The binder covered a patch of helix, strand and loop on a MarR family DNA-binding transcriptional regulator from Dermacoccaceae. The surface was rich in arginines, with hydrophobic side chains and serines among them.

Target sequence: MKSPRVGMWRTYFESSVLLQTALDEHFRAESDLTLFEYNLLLLLDEAPDHRLRMGDLARAMVFSSSRLSYQIGVLERRGWVCRERDAGDARVIHACLTEAGKRVYDLSGRAHLMAVRELFLDDLSADEVAVLDAVFTRLKTKLREPAVLGPE

The starting design was a helical minibinder of 92 residues: MSRRYRRWVRRFERLVPIAEEIAAASDDPEARRALEDAREIREEIHAPGGLSLREVEDHVWSAVDELQMLAFETYPEAEGERKFLQLQAILR

The predicted pose of the binder on its target:
């Protein structure tokens, strides 16, 4: 099939994989975090009071969460994350962003944004940004609905 | 009850014997607490009304996290790693 829509799908897929690879290489060269670790800290930074239940964190991750406990342990040993028991049910564990973790996240976020600008954003017009934001926001919302894909 | 709900309940059920093993091997009171918590949650899952899917998932994740930490505190490194991987397999 040679439809423009199928051609666009292939271009998107290939460019997104190439972009992710380039960002990962740049990010490792410029920060103390892997992209996986950065994603964990980002989710905690965005969360109310900078804390999430382990199950909520697992559900929010865009990468596989099967090694989540191990990765939280790595970040805890570095002093960037801590574990706390839930106030309402002490059998539930939260991951929490520390002040040191916030500082590392902010620094890594600046390095990440520089790479994203250089590799992708600086070449986009305002109209292109608006269209992409609308398309990908709609896609992300669709893919996060349990009825569409069913989480593992 | 849904297929997904049954899967998460089975995952939780598999945690209880592992918590028993760790508690039997550990001097740390937190290992006994983790076992008692797991047994209480199992009772709640099967009580009238039960727990929601989200609640069962949250308990699985929290229990796996705590038991994996306890495993490394309880066993020599190689055995602790084996127990860690056993717990990890529950989530697959």
């Amino acid at each position: 099939m040679k439809s423009p829509r199928v051609g666009m799908w292939r271009t998107y897929f290939e460019s997104s994989v190439l972009l992710q690879t380039a960002l990962d290489e740049h990010f490792r060269a410029e920060s103390d975090l892997t992209l996986f670790e950065y994603n964990l800290l980002l989710l905690l930074d965005e969360a109310p009071d900078h804390r999430l239940r382990m199950g909520d964190l697992a559900r929010a991750m865009v990468f596989s969460s099967s090694r989540l406990s191990y990765q939280i342990g790595v970040l805890e040993r570095r002093g960037w994350v801590c574990r706390e028991r839930d106030a309402g049910d002490a059998r539930v564990i939260h991951a929490c962003l520390t002040e040191a973790g916030k500082r590392v996240y902010d620094l890594s976020g600046r390095a990440h944004l520089m790479a994203v600008r250089e590799l992708f954003l600086d070449d986009l017009s305002a109209d292109e940004v608006a269209v992409l934001d609308a398309v990908f926001t709609r896609l992300k919302t669709k893919l996060r609905e349990p009825a569409v894909l069913g989480p593992e | 009850m849904s297929r997904r709900y049954r899967r998460w309940v089975r995952r939780f059920e598999r945690l209880v014997p592992i918590a028993e093993e760790i508690a039997a091997a550990s001097d740390d009171p937190e290992a006994r607490r983790a076992l008692e918590d797991a047994r209480e949650i199992r009772e709640e899952i099967h009580a009238p009304g039960g727990l929601s899917l989200r609640e069962v998932e949250d308990h699985v994740w929290s229990a796996v996290d705590e038991l994996q930490m306890l495993a490394f505190e309880t066993y020599p490194e190689a055995e602790g790693e084996r127990k860690f991987l056993q717990l990890q397999a529950i989530l697959r």

All structures and outcomes here were computed, and none was confirmed by experiment. Each mutant was built on the best design so far, called the reference, and compared with it.

## Mutant 1: W61D, S62D, M69I

Against the starting design, W61D, S62D and M69I were predicted to make a far poorer binder. On binder helix 3, W61 had rested against target M54, G55, A58, S65 and L68. S62 had touched target V92 and I93 and hydrogen-bonded to the I93 backbone, while M69 had leaned on target R83. The mutant could not be placed reliably. Trading a large ring for a carboxylate in nonpolar surroundings was plausibly costly, though the effects could not be separated.

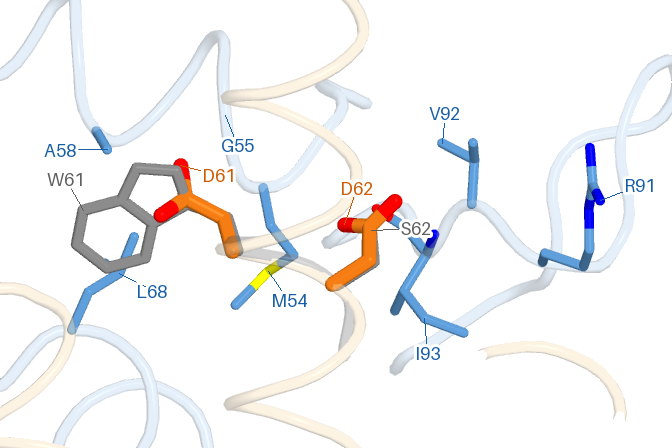
W61D and S62D are overlaid on the reference pose near target M54, L68, V92 and I93, with old side chains gray, new ones orange and target residues blue. Throughout, dashed lines are the polar contacts of just the one model drawn; the description keeps to bonds found in a majority of the models.

## Mutant 2: R33Y, E57K

With R33Y and E57K in the mutant, the reference was expected to remain much the better binder. R33, on helix 2, had lain against target R85 despite their like charges, and E57, on helix 3, had formed a salt bridge with target R59. No dependable pose emerged. The lysine probably turned attraction into repulsion, but the tyrosine may also have contributed.

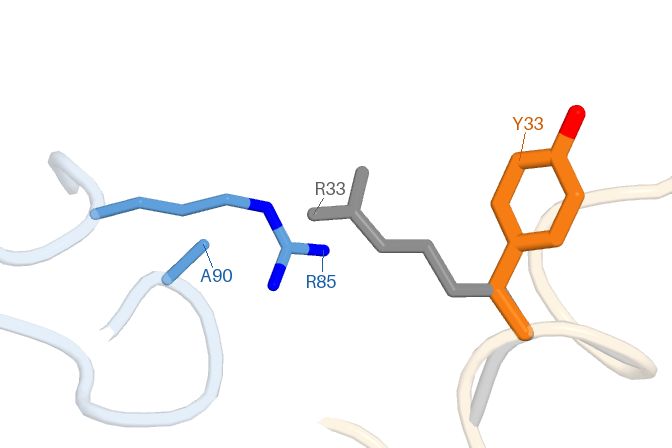
R33Y is overlaid on the reference pose beside target R85 and A90.

## Mutant 3: S62D

Tried alone, S62D came out behind the reference in predicted binding. The aspartate formed a salt bridge with target R53, and binder D58 also settled against that arginine. However, the serine's contacts with target V92 and I93 disappeared, including the backbone hydrogen bond. Here the new charge pair apparently did not repay the lost hold on the strand.

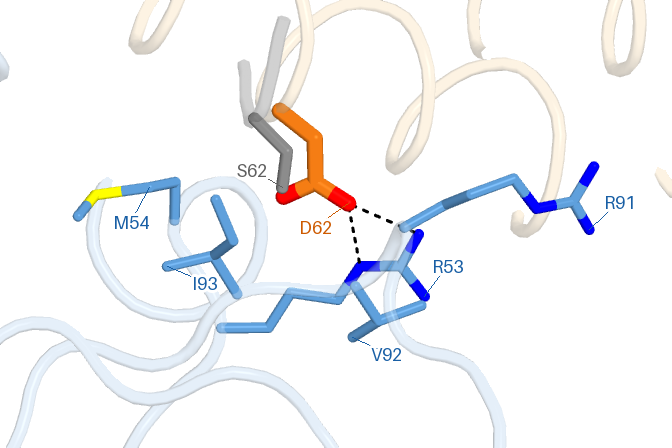
S62D is shown with target R53, V92 and I93.

## Mutant 4: D65S

When it came to D65S, modelled binding stayed about where it was. On helix 3, D65 had contacted target M54, hydrogen-bonded to S69 and formed a salt bridge with R83. Serine kept only hydrogen bonding to R83, and binder M69 lost its contact with that arginine. The charge therefore seemed dispensable, but the substitution was not carried forward.

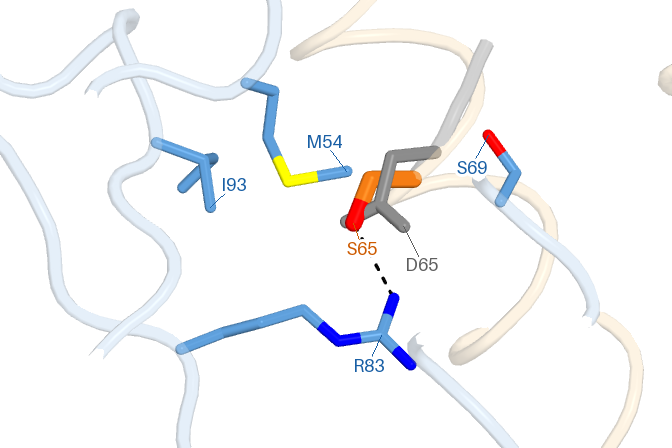
D65S is shown with target M54, S69 and R83.

## Mutant 5: D37E, S62E

Engineered into the reference, D37E and S62E greatly loosened predicted binding. D37, on helix 2, had rested against target R91, and S62 against target V92 and I93. Both side chains grew longer and may have crowded this stretch, but the mutant's placement was too uncertain to show that.

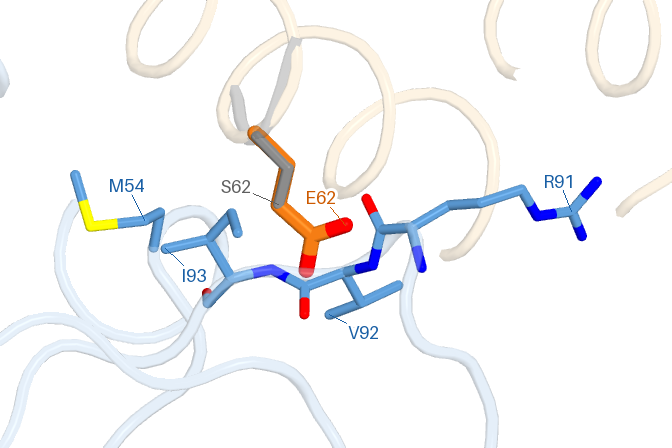
S62E is overlaid on the reference pose near target R91, V92 and I93.

## Mutant 6: E44F, F84D

Compared with the reference, E44F and F84D were predicted to leave a much weaker binder. E44, on helix 2, had formed a salt bridge with target R91, and F84, on helix 4, had lain against target R67 and Y70. There was no trustworthy pose to inspect, so losing the charge pair, the aromatic packing or both could have been responsible.

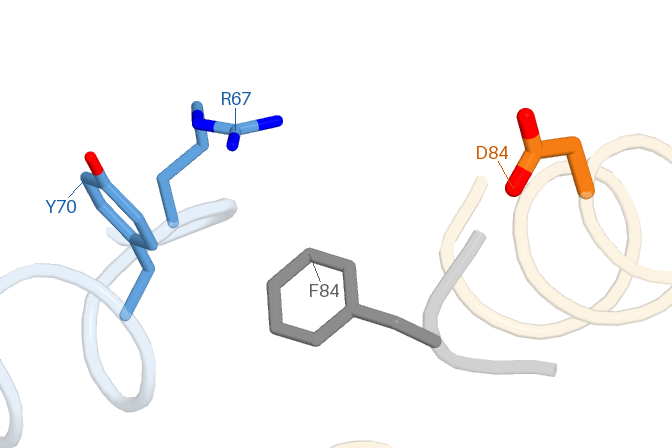
F84D is overlaid on the reference pose beside target R67 and Y70.

## Mutant 7: Q68T

Q68T came out ahead of the reference in computed binding. The glutamine on helix 3 had hydrogen-bonded to target S69, whereas threonine simply sat against it. A shorter, less flexible side chain may have been cheaper to immobilize, though the contacts alone did not explain the gain. This mutant became the reference.

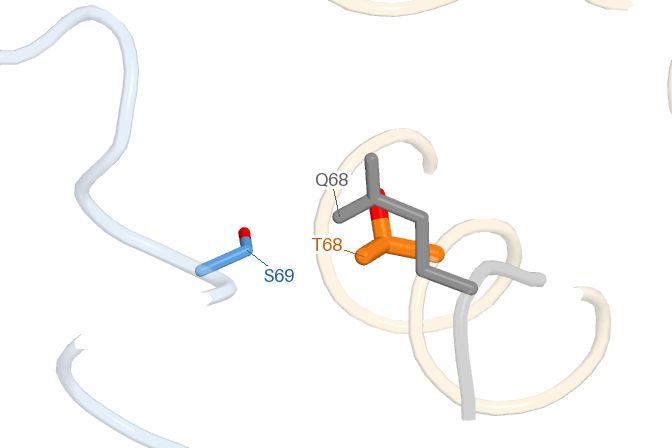
Q68T is shown beside target S69.

## Mutant 8: S62D

As for S62D with T68 now present, predicted binding got worse. The aspartate again paired with target R53 and gave up V92 and I93, backbone hydrogen bond included. Binder D58 gained packing against R53, while binder H59 lost touch with target R91. The threonine evidently had not made this trade worthwhile, and the reference kept its serine.

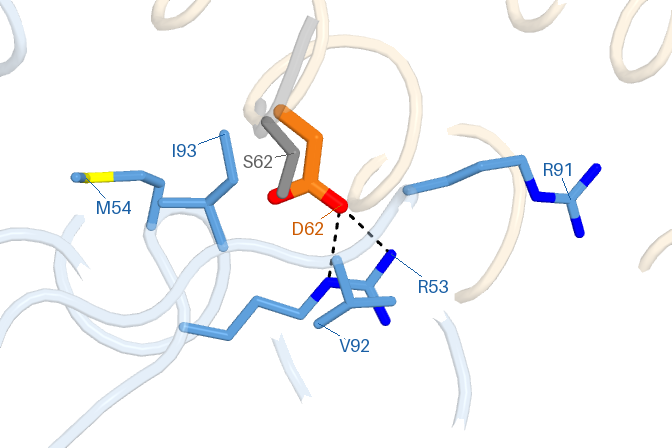
S62D is shown among target R53, R91, V92 and I93.

## Mutant 9: R33E, S62W

Built into the reference, R33E and S62W sharply weakened modelled binding. R33E removed a positive charge near target R85, but the glutamate found no stable partner. The tryptophan lay against target R91 and V92 and hydrogen-bonded to the backbone of A90 rather than I93. The binder shifted, and its salt bridges from E30 to target R85 and from D58 to target R59 broke. The bulky ring may have displaced helix 3, although neither substitution was tried alone.

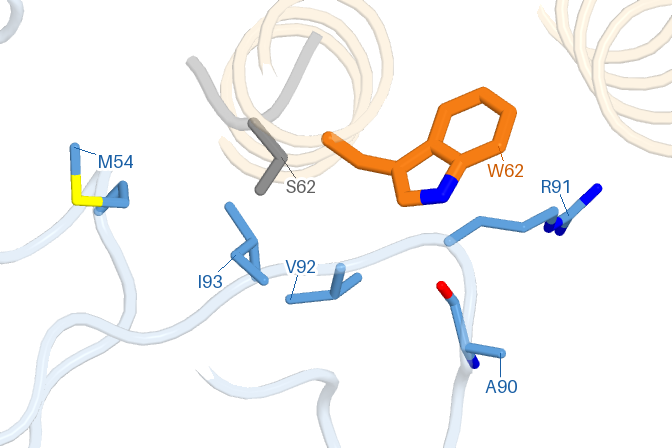
S62W is shown with target A90, R91, V92 and I93.

## Mutant 10: D65S, Q88A

Against the reference, D65S and Q88A were predicted to give a better binder. The new serine still touched target M54 and hydrogen-bonded to R83 in place of the salt bridge. It let go of target S69, which gained a hydrogen bond from binder T68. On helix 4, alanine only grazed target S66, whose backbone the glutamine had hydrogen-bonded. Binder E66 and F72 gained contacts with target I93 and Y70, respectively.

Smaller side chains may have let their neighbours settle closer. D65S had been neutral earlier, but that was before Q68T, so Q88A could not take sole credit. Both substitutions were carried forward.

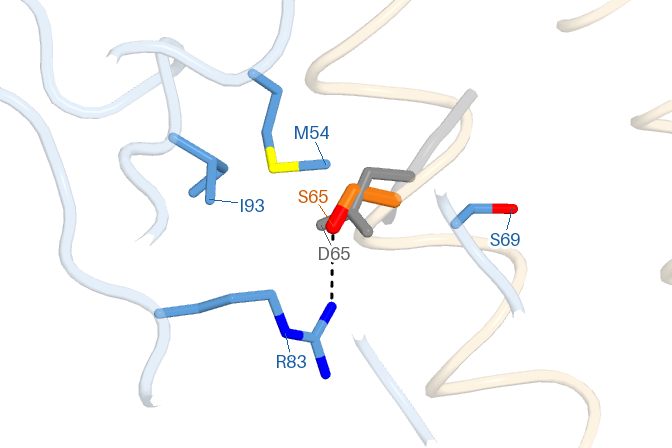
D65S is shown with target M54, S69, R83 and I93.

## Mutant 11: E44R, F72R, A88S

Once E44R, F72R and A88S were introduced, the reference was expected to stay the better binder. Binder position 44 lost its salt bridge to target R91 and made no lasting contact. R72 exchanged the phenylalanine's contact with target Y70 for a salt bridge to E76, but also came close to target R77 and R83. S88 hydrogen-bonded to target S69 and touched Y70, and the pose shifted. Adding positive charge to this basic surface probably outweighed the new bonds.

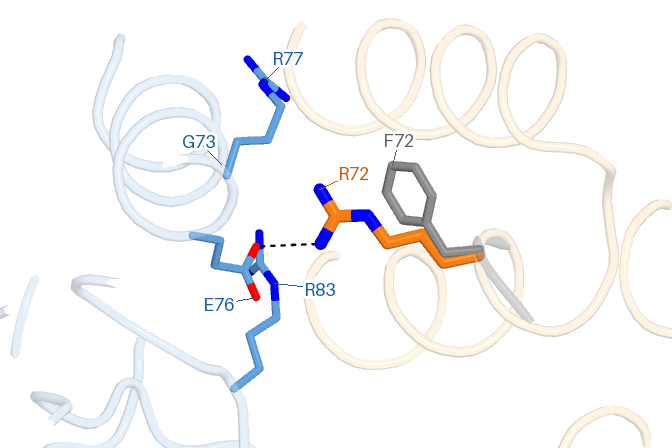
F72R is shown near target E76, R77 and R83, with the previous binder overlaid on the new pose.

## Mutant 12: E66D

E66D came out roughly level with the reference in the prediction. The shorter acid on helix 3 kept the salt bridges to target R83 and R85 and the contact with I93, suggesting that either length would serve. Binder A88 and L91 settled against target S66, while binder W61 lost contact with target S65. The reference was unchanged.

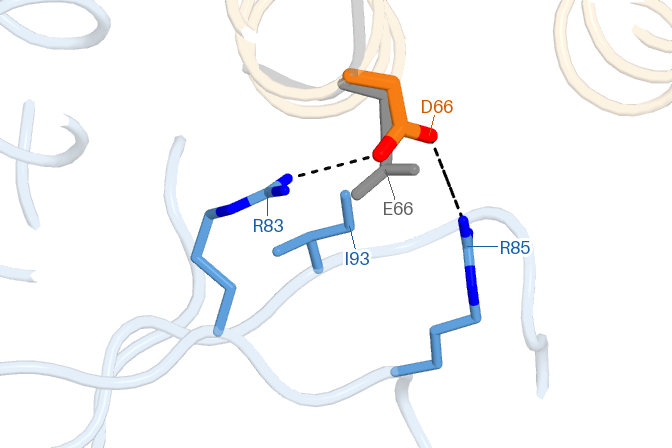
E66D is shown with target R83, R85 and I93.

## Mutant 13: S62D, E66D, T68Q

When it came to S62D, E66D and T68Q together, predicted binding improved. This time D62 formed the salt bridge to target R53 while keeping the I93 backbone hydrogen bond and touching R91 and V92. D66 held target R85 and I93 but released R83. The restored Q68 hydrogen-bonded to that arginine as well as to target S69. Elsewhere, binder E44 lost its salt bridge to target R91.

Separately, S62D had been unfavourable, E66D neutral and glutamine inferior to threonine, so context seemed decisive. Perhaps the earlier removal of D65 let helix 3 accommodate an acid one turn away, although no mutant isolated that effect. All three substitutions entered the reference.

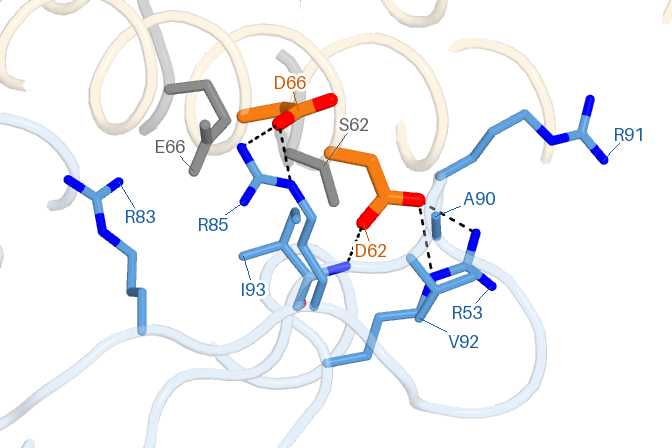
S62D and E66D are shown with target R53, R83, R85 and I93.

## Mutant 14: W8F

Engineered into the new reference, W8F loosened computed binding. Neither ring at this helix 1 position made persistent contact with the target, and the only contact gained was between binder A88 and target Y70. The contacts did not explain the loss, which may have reflected packing within the binder. The tryptophan stayed.

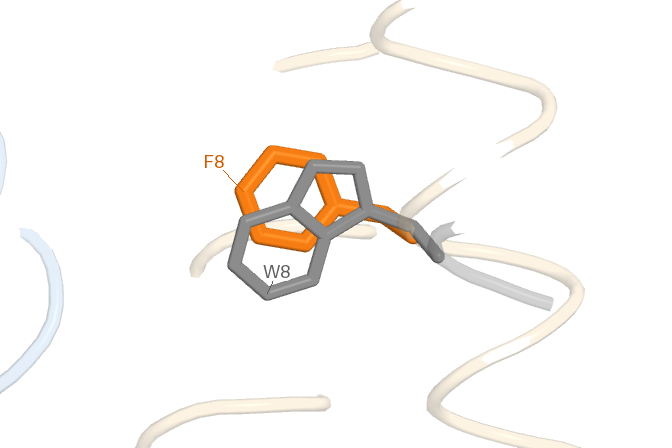
W8F is shown with no target residue near enough to be drawn.

## Mutant 15: W61S, F84H

Relative to the reference, W61S and F84H were predicted to make a far poorer binder. W61 had covered target M54, G55, A58, L68 and S69, and F84 had rested on target G73. The mutant had no reliable placement. Serine could hardly have filled the tryptophan's space, but both positions had also been changed in earlier large losses, so either substitution could have mattered.

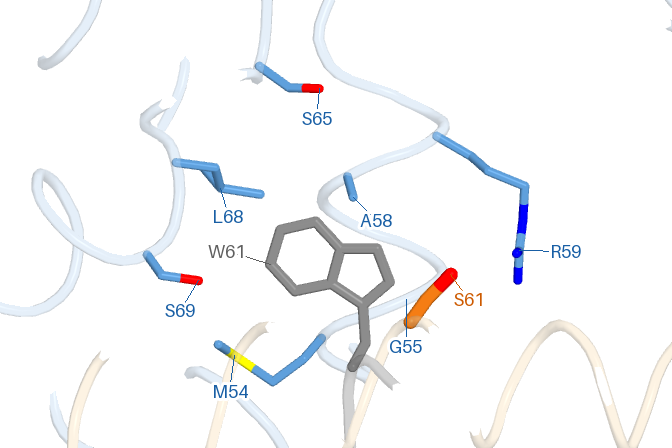
W61S is shown with target M54, G55, A58, L68 and S69.

## What the target wanted

Mutant 13 was the best design overall and was predicted to bind far better than the start. It carried S62D, D65S, E66D and Q88A, with position 68 back at glutamine.

Final sequence: MSRRYRRWVRRFERLVPIAEEIAAASDDPEARRALEDAREIREEIHAPGGLSLREVEDHVWDAVSDLQMLAFETYPEAEGERKFLQLAAILR

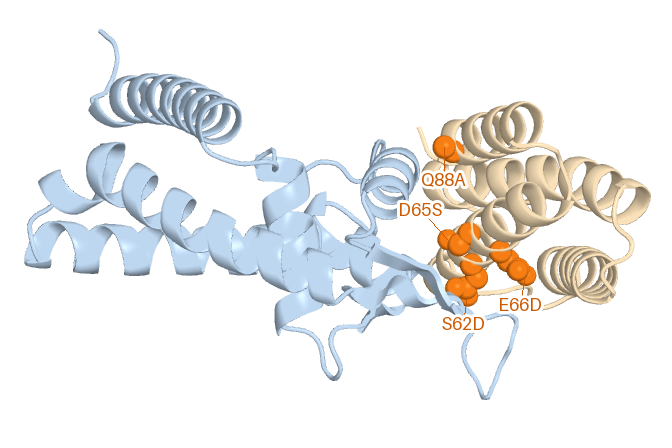
The final complex is shown with the target pale blue, the binder pale orange and the side chains of S62D, D65S, E66D and Q88A as orange spheres.

The predictions favoured an interface carried by binder helix 3, with a large aromatic, W61, on the patch around target M54 and L68. Acids met the surrounding target arginines: E57 paired with R59, D58 with R53 and R59, and either acid at 66 with R85. Binder position 62 did best with a short side chain that kept the hydrogen bond to the target I93 backbone, which aspartate managed only alongside other substitutions. Small residues at binder 65 and 88 were favoured together, while the choice of threonine or glutamine at 68, facing target S69, appeared to depend on its neighbours.

The predictions disfavoured mutants that replaced binder W61 or F84 with polar residues, put long or bulky side chains at 62, or added positive charge near the target's arginines, although all of those lessons came from combined substitutions. They also favoured keeping binder W8, even though it lay away from the interface.